Biochemist: The target is PhnG, a phosphonate metabolism protein from Desulfobacteraceae.

Target sequence: MEIKKTTRKKWMELLATASLKDLKTAQKNLNAEIDYEYIVKPETGMLMVQARADGSHSRFHLGEMSVSKCVLKVQEQYIGYAMTAGSDPAHSELAALFDGLLQTPEYHDVIKTNLINKLAEKQIKKDIKLEQEVAETRVEFFTLKRGE

Starting minibinder: SEEESKEEIQELIEQFLEIAEFLIDQVKGGEESIDEKKLKKVKEFRAQLENFNLKQLKIVHKLAQYIIIKALISLYLN

A model of the two together, with the target as the first chain:
């Protein structure tokens, strides 16, 4: 099964913003023992951004953000990857697991139907609510585009 | 206090928007027009942060985090 990068990007983004509760519920509803191993154990780190001054090799910090990361090998073949905002390693582990499972022929359709499509609907509702709240202040927020 | 909370969130949003701007620039190796729209939106949010109430600031804070995560996912996939 060939999966386009744009399709995988979309579910990775949805998994990164999903609630831990939704991911745990989906894991229980899967009702299956999944074989996977850690390539990068779930951990919280700091994203640090540096830039060079124009025409210089000196670097300075622009800022920093807490992120959680996990990389799994699912069913000895599929690489699941997640990076999530904040200090929630359990979230990054489940997001990586579902990213890996979505690449499998066995679990792709059931997880897309039972988790990914529901997360997409929740995200649309969140975006609509945000746009309404912004309209009251005449402030235009970012809207996340499909594919960029 | 509520005013101190607003100032803390404003500082985080400013920092996160600078990170987002940097990461978007790193991703834009082939989609110049899309990256310019994102950079413009980031600048517009920065200019308006003083006018937001705490509820709106919390929403923008989460959006800034999400933009950063989307950019990181794009970098990983490329």
């Amino acid at each position: 099964m060939e999966i386009k990068k744009t399709t995988r990007k979309k579910w990775m983004e949805l998994l990164a913003t999903a609630s831990l509760k939704d991911l745990k519920t989906a894991q229980k509803n899967l009702n299956a023992e999944i074989d996977y191993e850690y390539i990068v154990k779930p951990e919280t780190g700091m994203l640090m951004v540096q830039a060079r001054a124009d025409g210089s090799h000196s670097r300075f910090h622009l800022g920093e953000m807490s992120v959680s990361k996990c990389v799994l090998k699912v069913q000895e073949q599929y690489i699941g990857y997640a990076m999530t905002a904040g200090s929630d390693p359990a979230h990054s582990e489940l997001a990586a697991l579902f990213d890996g499972l979505l690449q499998t022929p066995e679990y792709h359709d059931v997880i897309k139907t039972n988790l990914i499509n529901k997360l997409a609907e929740k995200q649309i509702k969140k975006d609509i609510k945000l746009e309404q709240e912004v309209a009251e202040t005449r402030v235009e927020f970012f809207t996340l585009k499909r594919g960029e | 206090s509520e005013e101190e909370s607003k100032e803390e969130i404003q500082e985080l949003i400013e920092q996160f928007l600078e990170i987002a701007e940097f990461l978007i620039d790193q991703v834009k190796g082939g989609e110049e027009s899309i990256d310019e729209k994102k950079l413009k939106k980031v600048k517009e949010f920065r200019a308006q942060l003083e006018n937001f109430n705490l509820k709106q600031l919390k929403i923008v804070h989460k959006l800034a985090q999400y933009i950063i995560i989307k950019a990181l996912i794009s970098l990983y996939l490329n």

Structural biologist: All structures and binding outcomes here are predictions, with no affinity measurements behind them.

Biochemist: Binder Leu77, ending helix 3, packs against target Arg8, Lys9 and Met12, with a backbone hydrogen bond to Lys5. Does Leu77Phe hold on as well?

Structural biologist: No, it is predicted to hold less well. The ring reaches the same patch, but the hydrogen bond goes and the binder shifts, suggesting a poor fit.

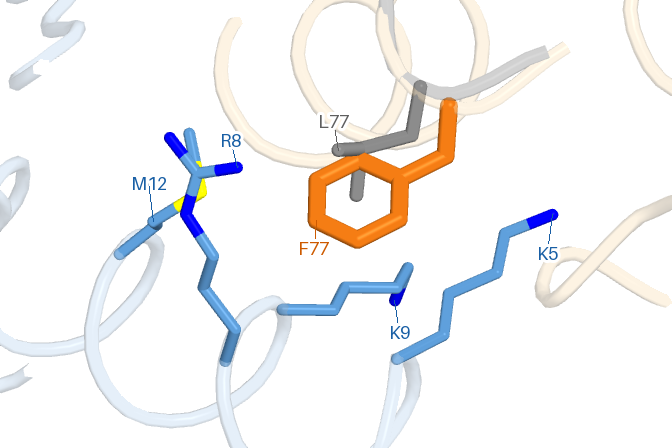
Leu77Phe beside target Lys5, Arg8, Lys9 and Met12, with the old side chain gray, the new orange and target residues blue. Dashes in these pictures mark polar contacts in a single prediction; some don't hold up in repeat predictions, and the text doesn't count them.

Biochemist: Phe45, in helix 2, rests against target Glu140 and Phe141. Is Phe45Tyr a better binder?

Structural biologist: No, a far poorer one in the model, with no reliable placement. The added hydroxyl may be costly to bury.

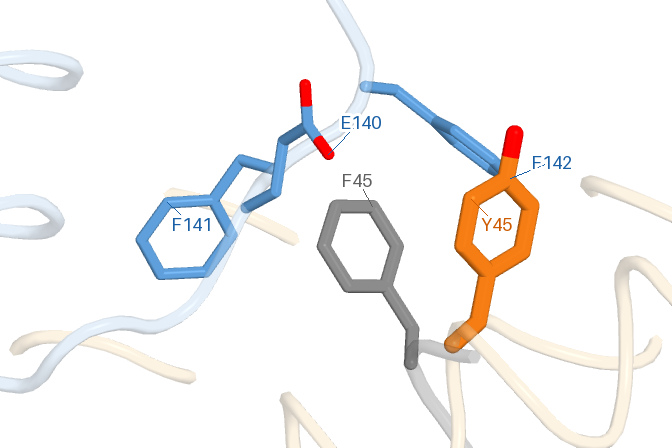
Phe45Tyr near target Glu140, Phe141 and Phe142, overlaid on the earlier pose.

Biochemist: Leu63, in helix 3, contacts target Leu130 and Phe141. Does Leu63Met help or hurt?

Structural biologist: It helps predicted binding, giving a new working design. Met63 keeps Leu130 but leaves Phe141, while binder Lys41 trades target Phe142 for a salt bridge with Glu131. Methionine's flexibility may allow this rearrangement.

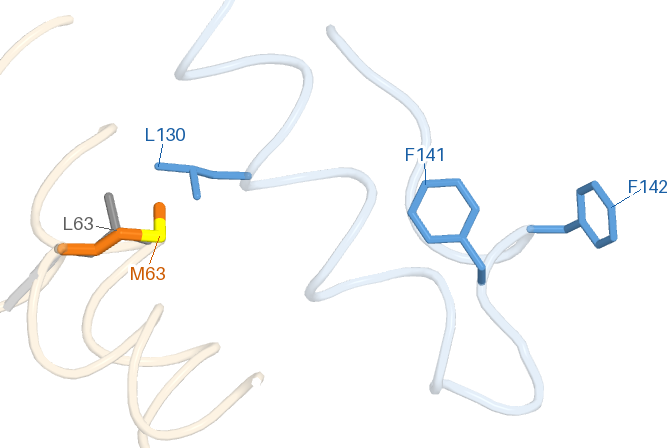
Leu63Met with target Leu130, Phe141 and Phe142.

Biochemist: In helix 1, Phe16 touches target Met65, and Phe22 touches Val49 and Leu62. In helix 3, Lys70 meets target Glu13, and Tyr76 meets Met12 and Tyr81. Is binding better with Phe16Tyr/Phe22Val/Lys70Tyr/Tyr76Leu?

Structural biologist: No, it is computed to be worse. Tyr16 keeps its contact and Tyr70 gains a hydrogen bond to target Lys9, but Val22 loses Val49 and Leu76 loses Met12. Reduced hydrophobic coverage may be responsible.

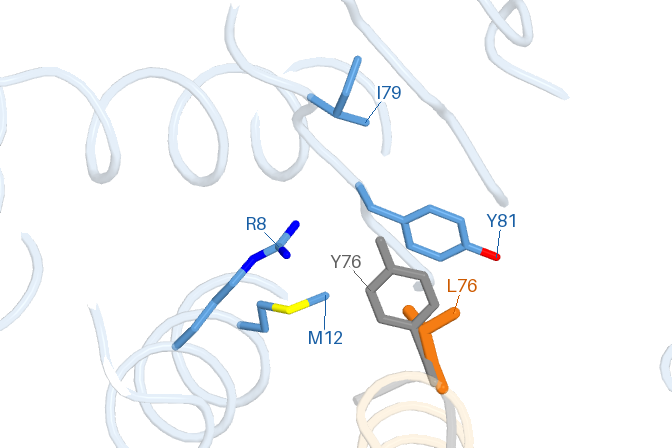
Tyr76Leu with target Met12 and Tyr81.

Biochemist: Gln15, in helix 1, lies against target Gly63, and Leu72, in helix 3, against Met83. Does Gln15Glu/Lys70Tyr/Leu72Val/Leu77Asn, which also alters the Glu13 and Met12 contacts, keep its grip?

Structural biologist: No, its predicted grip is far weaker, with no trustworthy pose. Shortening one leucine and making another polar could weaken the packing, though no substitution is isolated.

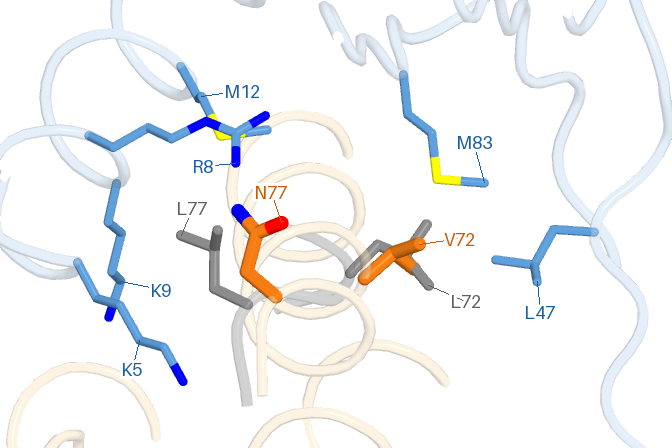
Leu77Asn and Leu72Val near target Met12, Leu47 and Met83, overlaid on the earlier pose.

Biochemist: Along helix 3, Gln56 hydrogen-bonds to target Glu133 and Thr137, Tyr66 touches Thr17, and Ile73 touches Lys9, Met12 and Glu13, beside binder Leu77. Is Gln56Glu/Tyr66Leu/Ile73Val/Leu77Ile an improvement?

Structural biologist: No, it is modelled as far poorer, and its position is uncertain. Glutamate cannot donate glutamine's hydrogen bonds and approaches an acidic stretch, which may contribute.

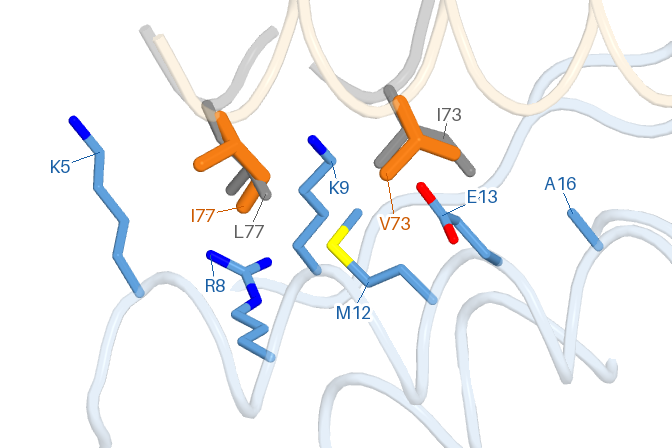
Leu77Ile and Ile73Val near target Lys9, Met12 and Glu13.

Biochemist: Helix 1's Ile19 contacts target Val49, Gly63 and Glu64, while loop residue Phe52 grazes Val134 and Thr137. Helix 3's Gln65 meets target Met65 and Ala85, and Leu72 meets Met83. What does Ile19Met/Phe52Trp/Gln65Val/Leu72Val do?

Structural biologist: It greatly hurts predicted binding, leaving no dependable pose. Several substitutions reshape the surface facing the target's strands, but I cannot separate their effects.

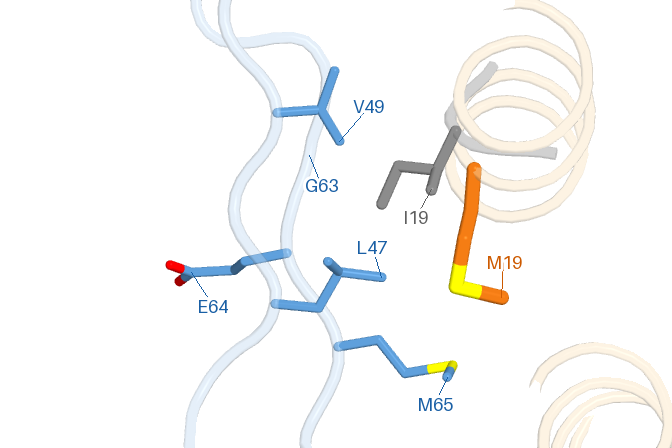
Ile19Met near target Val49, Gly63 and Glu64, overlaid on the earlier pose.

Biochemist: Ser74, in helix 3, hydrogen-bonds to target Lys9. Does Ser74Trp bind better?

Structural biologist: No, far worse by prediction. Tryptophan leans on Lys9 without the hydrogen bond, and binder Phe22 loses target Leu62. Lys9 seems to prefer a polar partner.

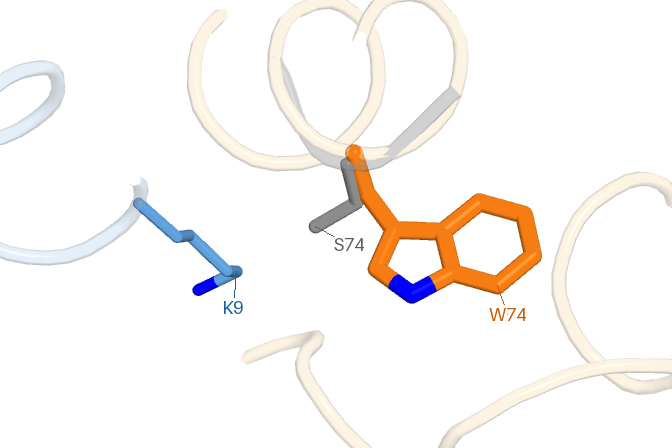
Ser74Trp beside target Lys9.

Biochemist: Helix 2's Gln48 has no lasting contact, while helix 3's Ile59 touches target Leu130 and Glu133. With the Val49 and Lys9 partners also changed, does Phe22Val/Gln48Lys/Ile59Ala/Ser74Asp hold on as well?

Structural biologist: No, the computed hold is far weaker. Asp74 forms a salt bridge with target Lys9, but Val22 loses Val49, Ala59 only brushes Leu130, and Lys48 finds no partner. The binder shifts and its Lys41 bridge breaks, so the new charge pair apparently cannot compensate.

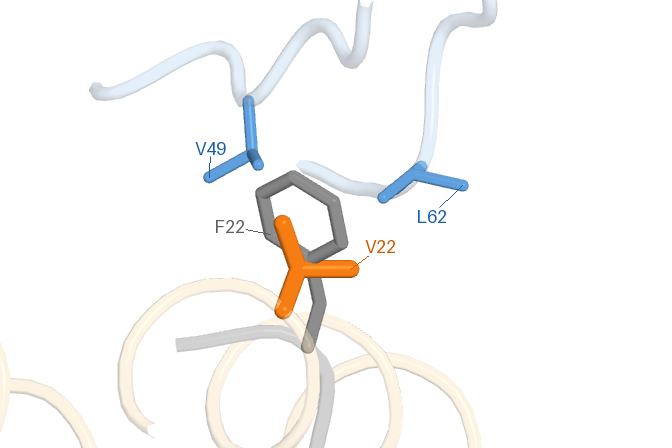
Phe22Val with target Val49 and Leu62.

Biochemist: Leu23, in helix 1, just grazes target Leu47. Is Leu23Gln a better binder?

Structural biologist: No, a far poorer one in the prediction. Gln23 makes no stable contact, the pose moves, and binder Ile19 and Phe22 lose packing. The leucine may support helix 1's position.

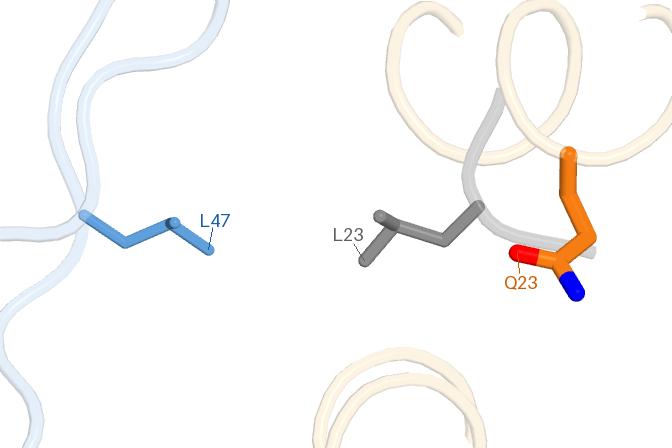
Leu23Gln near target Leu47.

Biochemist: Does Phe52Asn/Ile59Val/Leu72Val/Leu77Met help or hurt? The old residues reach target Val134, Leu130, Met83 and Met12, respectively.

Structural biologist: It is expected to hurt greatly, and no convincing pose emerges. Hydrophobic bulk shrinks at several sites, a plausible cause. Leu72Val recurs in such variants, but never alone.

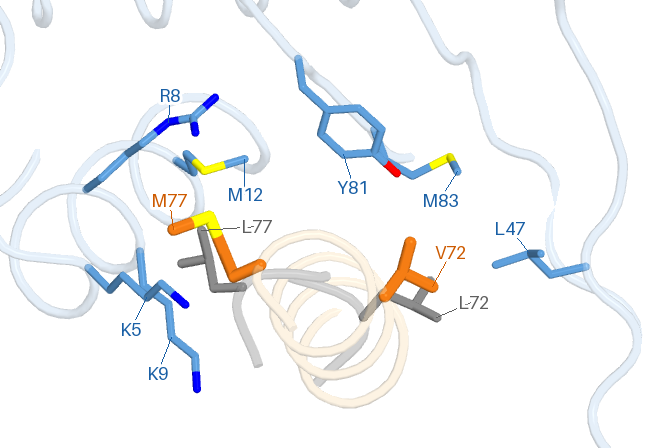
Leu77Met and Leu72Val near target Met12, Tyr81 and Met83.

Biochemist: Binder Gln48 still lacks a regular partner. Is binding better with Gln48Leu?

Structural biologist: No, the model makes it far worse. Leucine skims target Val139, but the binder shifts, losing contacts with Met65, Val49 and Glu131. The local contacts don't explain that shift.

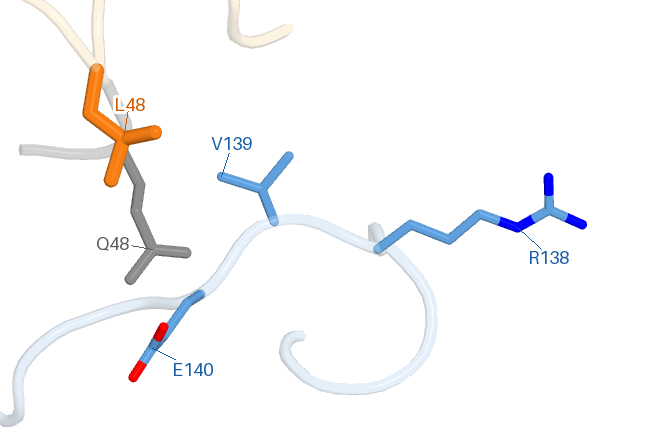
Gln48Leu near target Arg138, Val139 and Glu140.

Biochemist: Helix 1's Glu18 brushes target Leu62, and helix 3's Lys62 has no consistent partner. Binder Ile59 and Ser74 still engage Leu130 and Lys9. Does Glu18Gly/Ile59Ala/Lys62Glu/Ser74Gln hold on as well?

Structural biologist: Yes, and even better by prediction, so it becomes the working design. Glu62 forms a salt bridge with target Lys126 and touches Leu130. Gln74 hydrogen-bonds to and packs against Lys9, while Gly18 and Ala59 make only glancing contacts. The charge reversal plausibly helps, but the credit is shared.

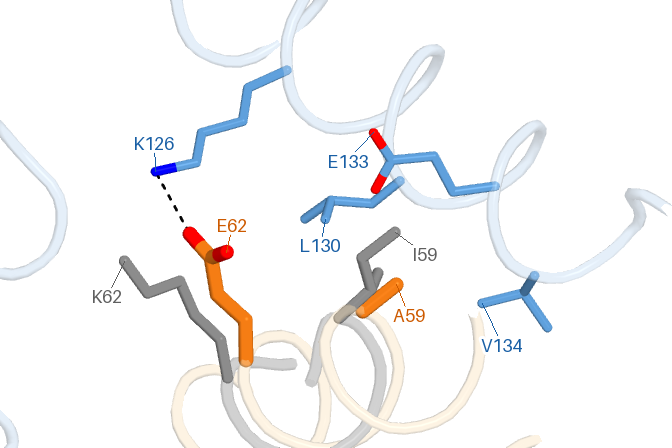
Ile59Ala and Lys62Glu with target Lys126, Leu130, Glu133 and Val134.

Biochemist: Binder Lys41 and Glu62 now bridge to target Glu131 and Lys126, Phe52 packs against Val134, and Ala59 skims that same helix. Is Lys41Met/Phe52Leu/Ala59Leu/Glu62Pro a better binder?

Structural biologist: No, its computed binding is far poorer. Met41 reaches target Phe142, Leu52 reaches Val139, and Leu59 reaches Glu133 and Thr137, but both bridges vanish and the pose shifts. Proline may also distort helix 3.

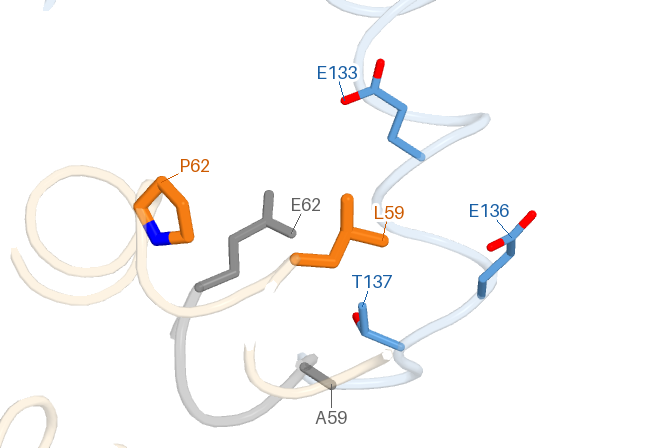
Ala59Leu and Glu62Pro near target Glu133, Glu136 and Thr137, with the earlier binder overlaid on the new pose.

Biochemist: Binder Phe16 and Gln65 touch target Met65, Phe22 touches Val49, and Tyr66 touches Thr17 and hydrogen-bonds to Lys126. Does Phe16Asn/Phe22Met/Gln65Phe/Tyr66His help or hurt?

Structural biologist: It greatly hurts modelled binding. Met22 and Phe65 keep their partners, but Asn16 loses Met65 and His66 loses Lys126. Both aromatic losses could matter.

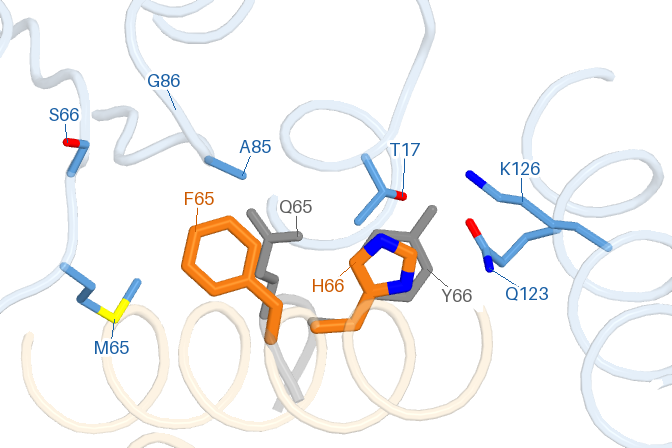
Tyr66His and Gln65Phe near target Thr17, Met65, Ala85 and Lys126.

Biochemist: Binder Phe22 rests on target Val49. Is binding better with Phe22Val alone?

Structural biologist: No, it is predicted to be worse. Valine still reaches Val49, and binder Lys55 gains a salt bridge to target Glu133, but binder Ile69 loses Val67. The smaller side chain probably covers the strands less well.

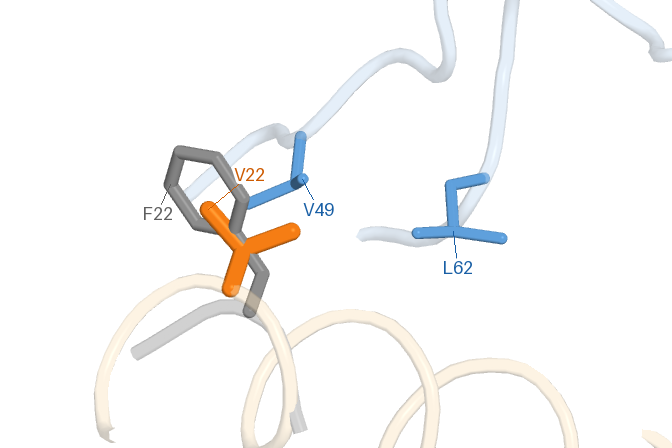
Phe22Val with target Val49 and Leu62.

Biochemist: Which design comes out best overall?

Structural biologist: The one carrying Glu18Gly/Ile59Ala/Lys62Glu/Leu63Met/Ser74Gln, predicted to bind far better than the starting design.

Its sequence: SEEESKEEIQELIEQFLGIAEFLIDQVKGGEESIDEKKLKKVKEFRAQLENFNLKQLKAVHEMAQYIIIKALIQLYLN

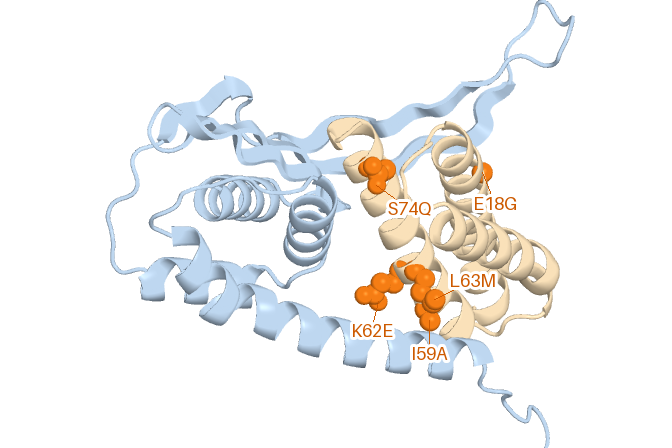
The final complex, with the target pale blue, the binder pale orange and substituted side chains as orange spheres.

Biochemist: What does this target want from a binder?

Structural biologist: The predictions favor hydrophobic coverage of its strands, around Leu47, Val49, Met65 and Met83, by binder Phe16, Ile19, Phe22, Ile68, Ile69 and Leu72. Binder Ile73, Tyr76 and Leu77 cover target Met12, while a flexible Met63 suits Leu130.

Around that packing, they favor matched polar partners: binder Lys41 for target Glu131, Glu62 and Tyr66 for Lys126, Gln56 for the backbone near Val134, and serine or glutamine at position 74 for Lys9. Much of this rests on modelled contacts and grouped substitutions.

The single substitutions argue most directly against valine at binder position 22, glutamine at 23, tyrosine at 45, leucine at 48, tryptophan at 74 and phenylalanine at 77. A new local contact seems worth little if the rest of the binder slips out of place.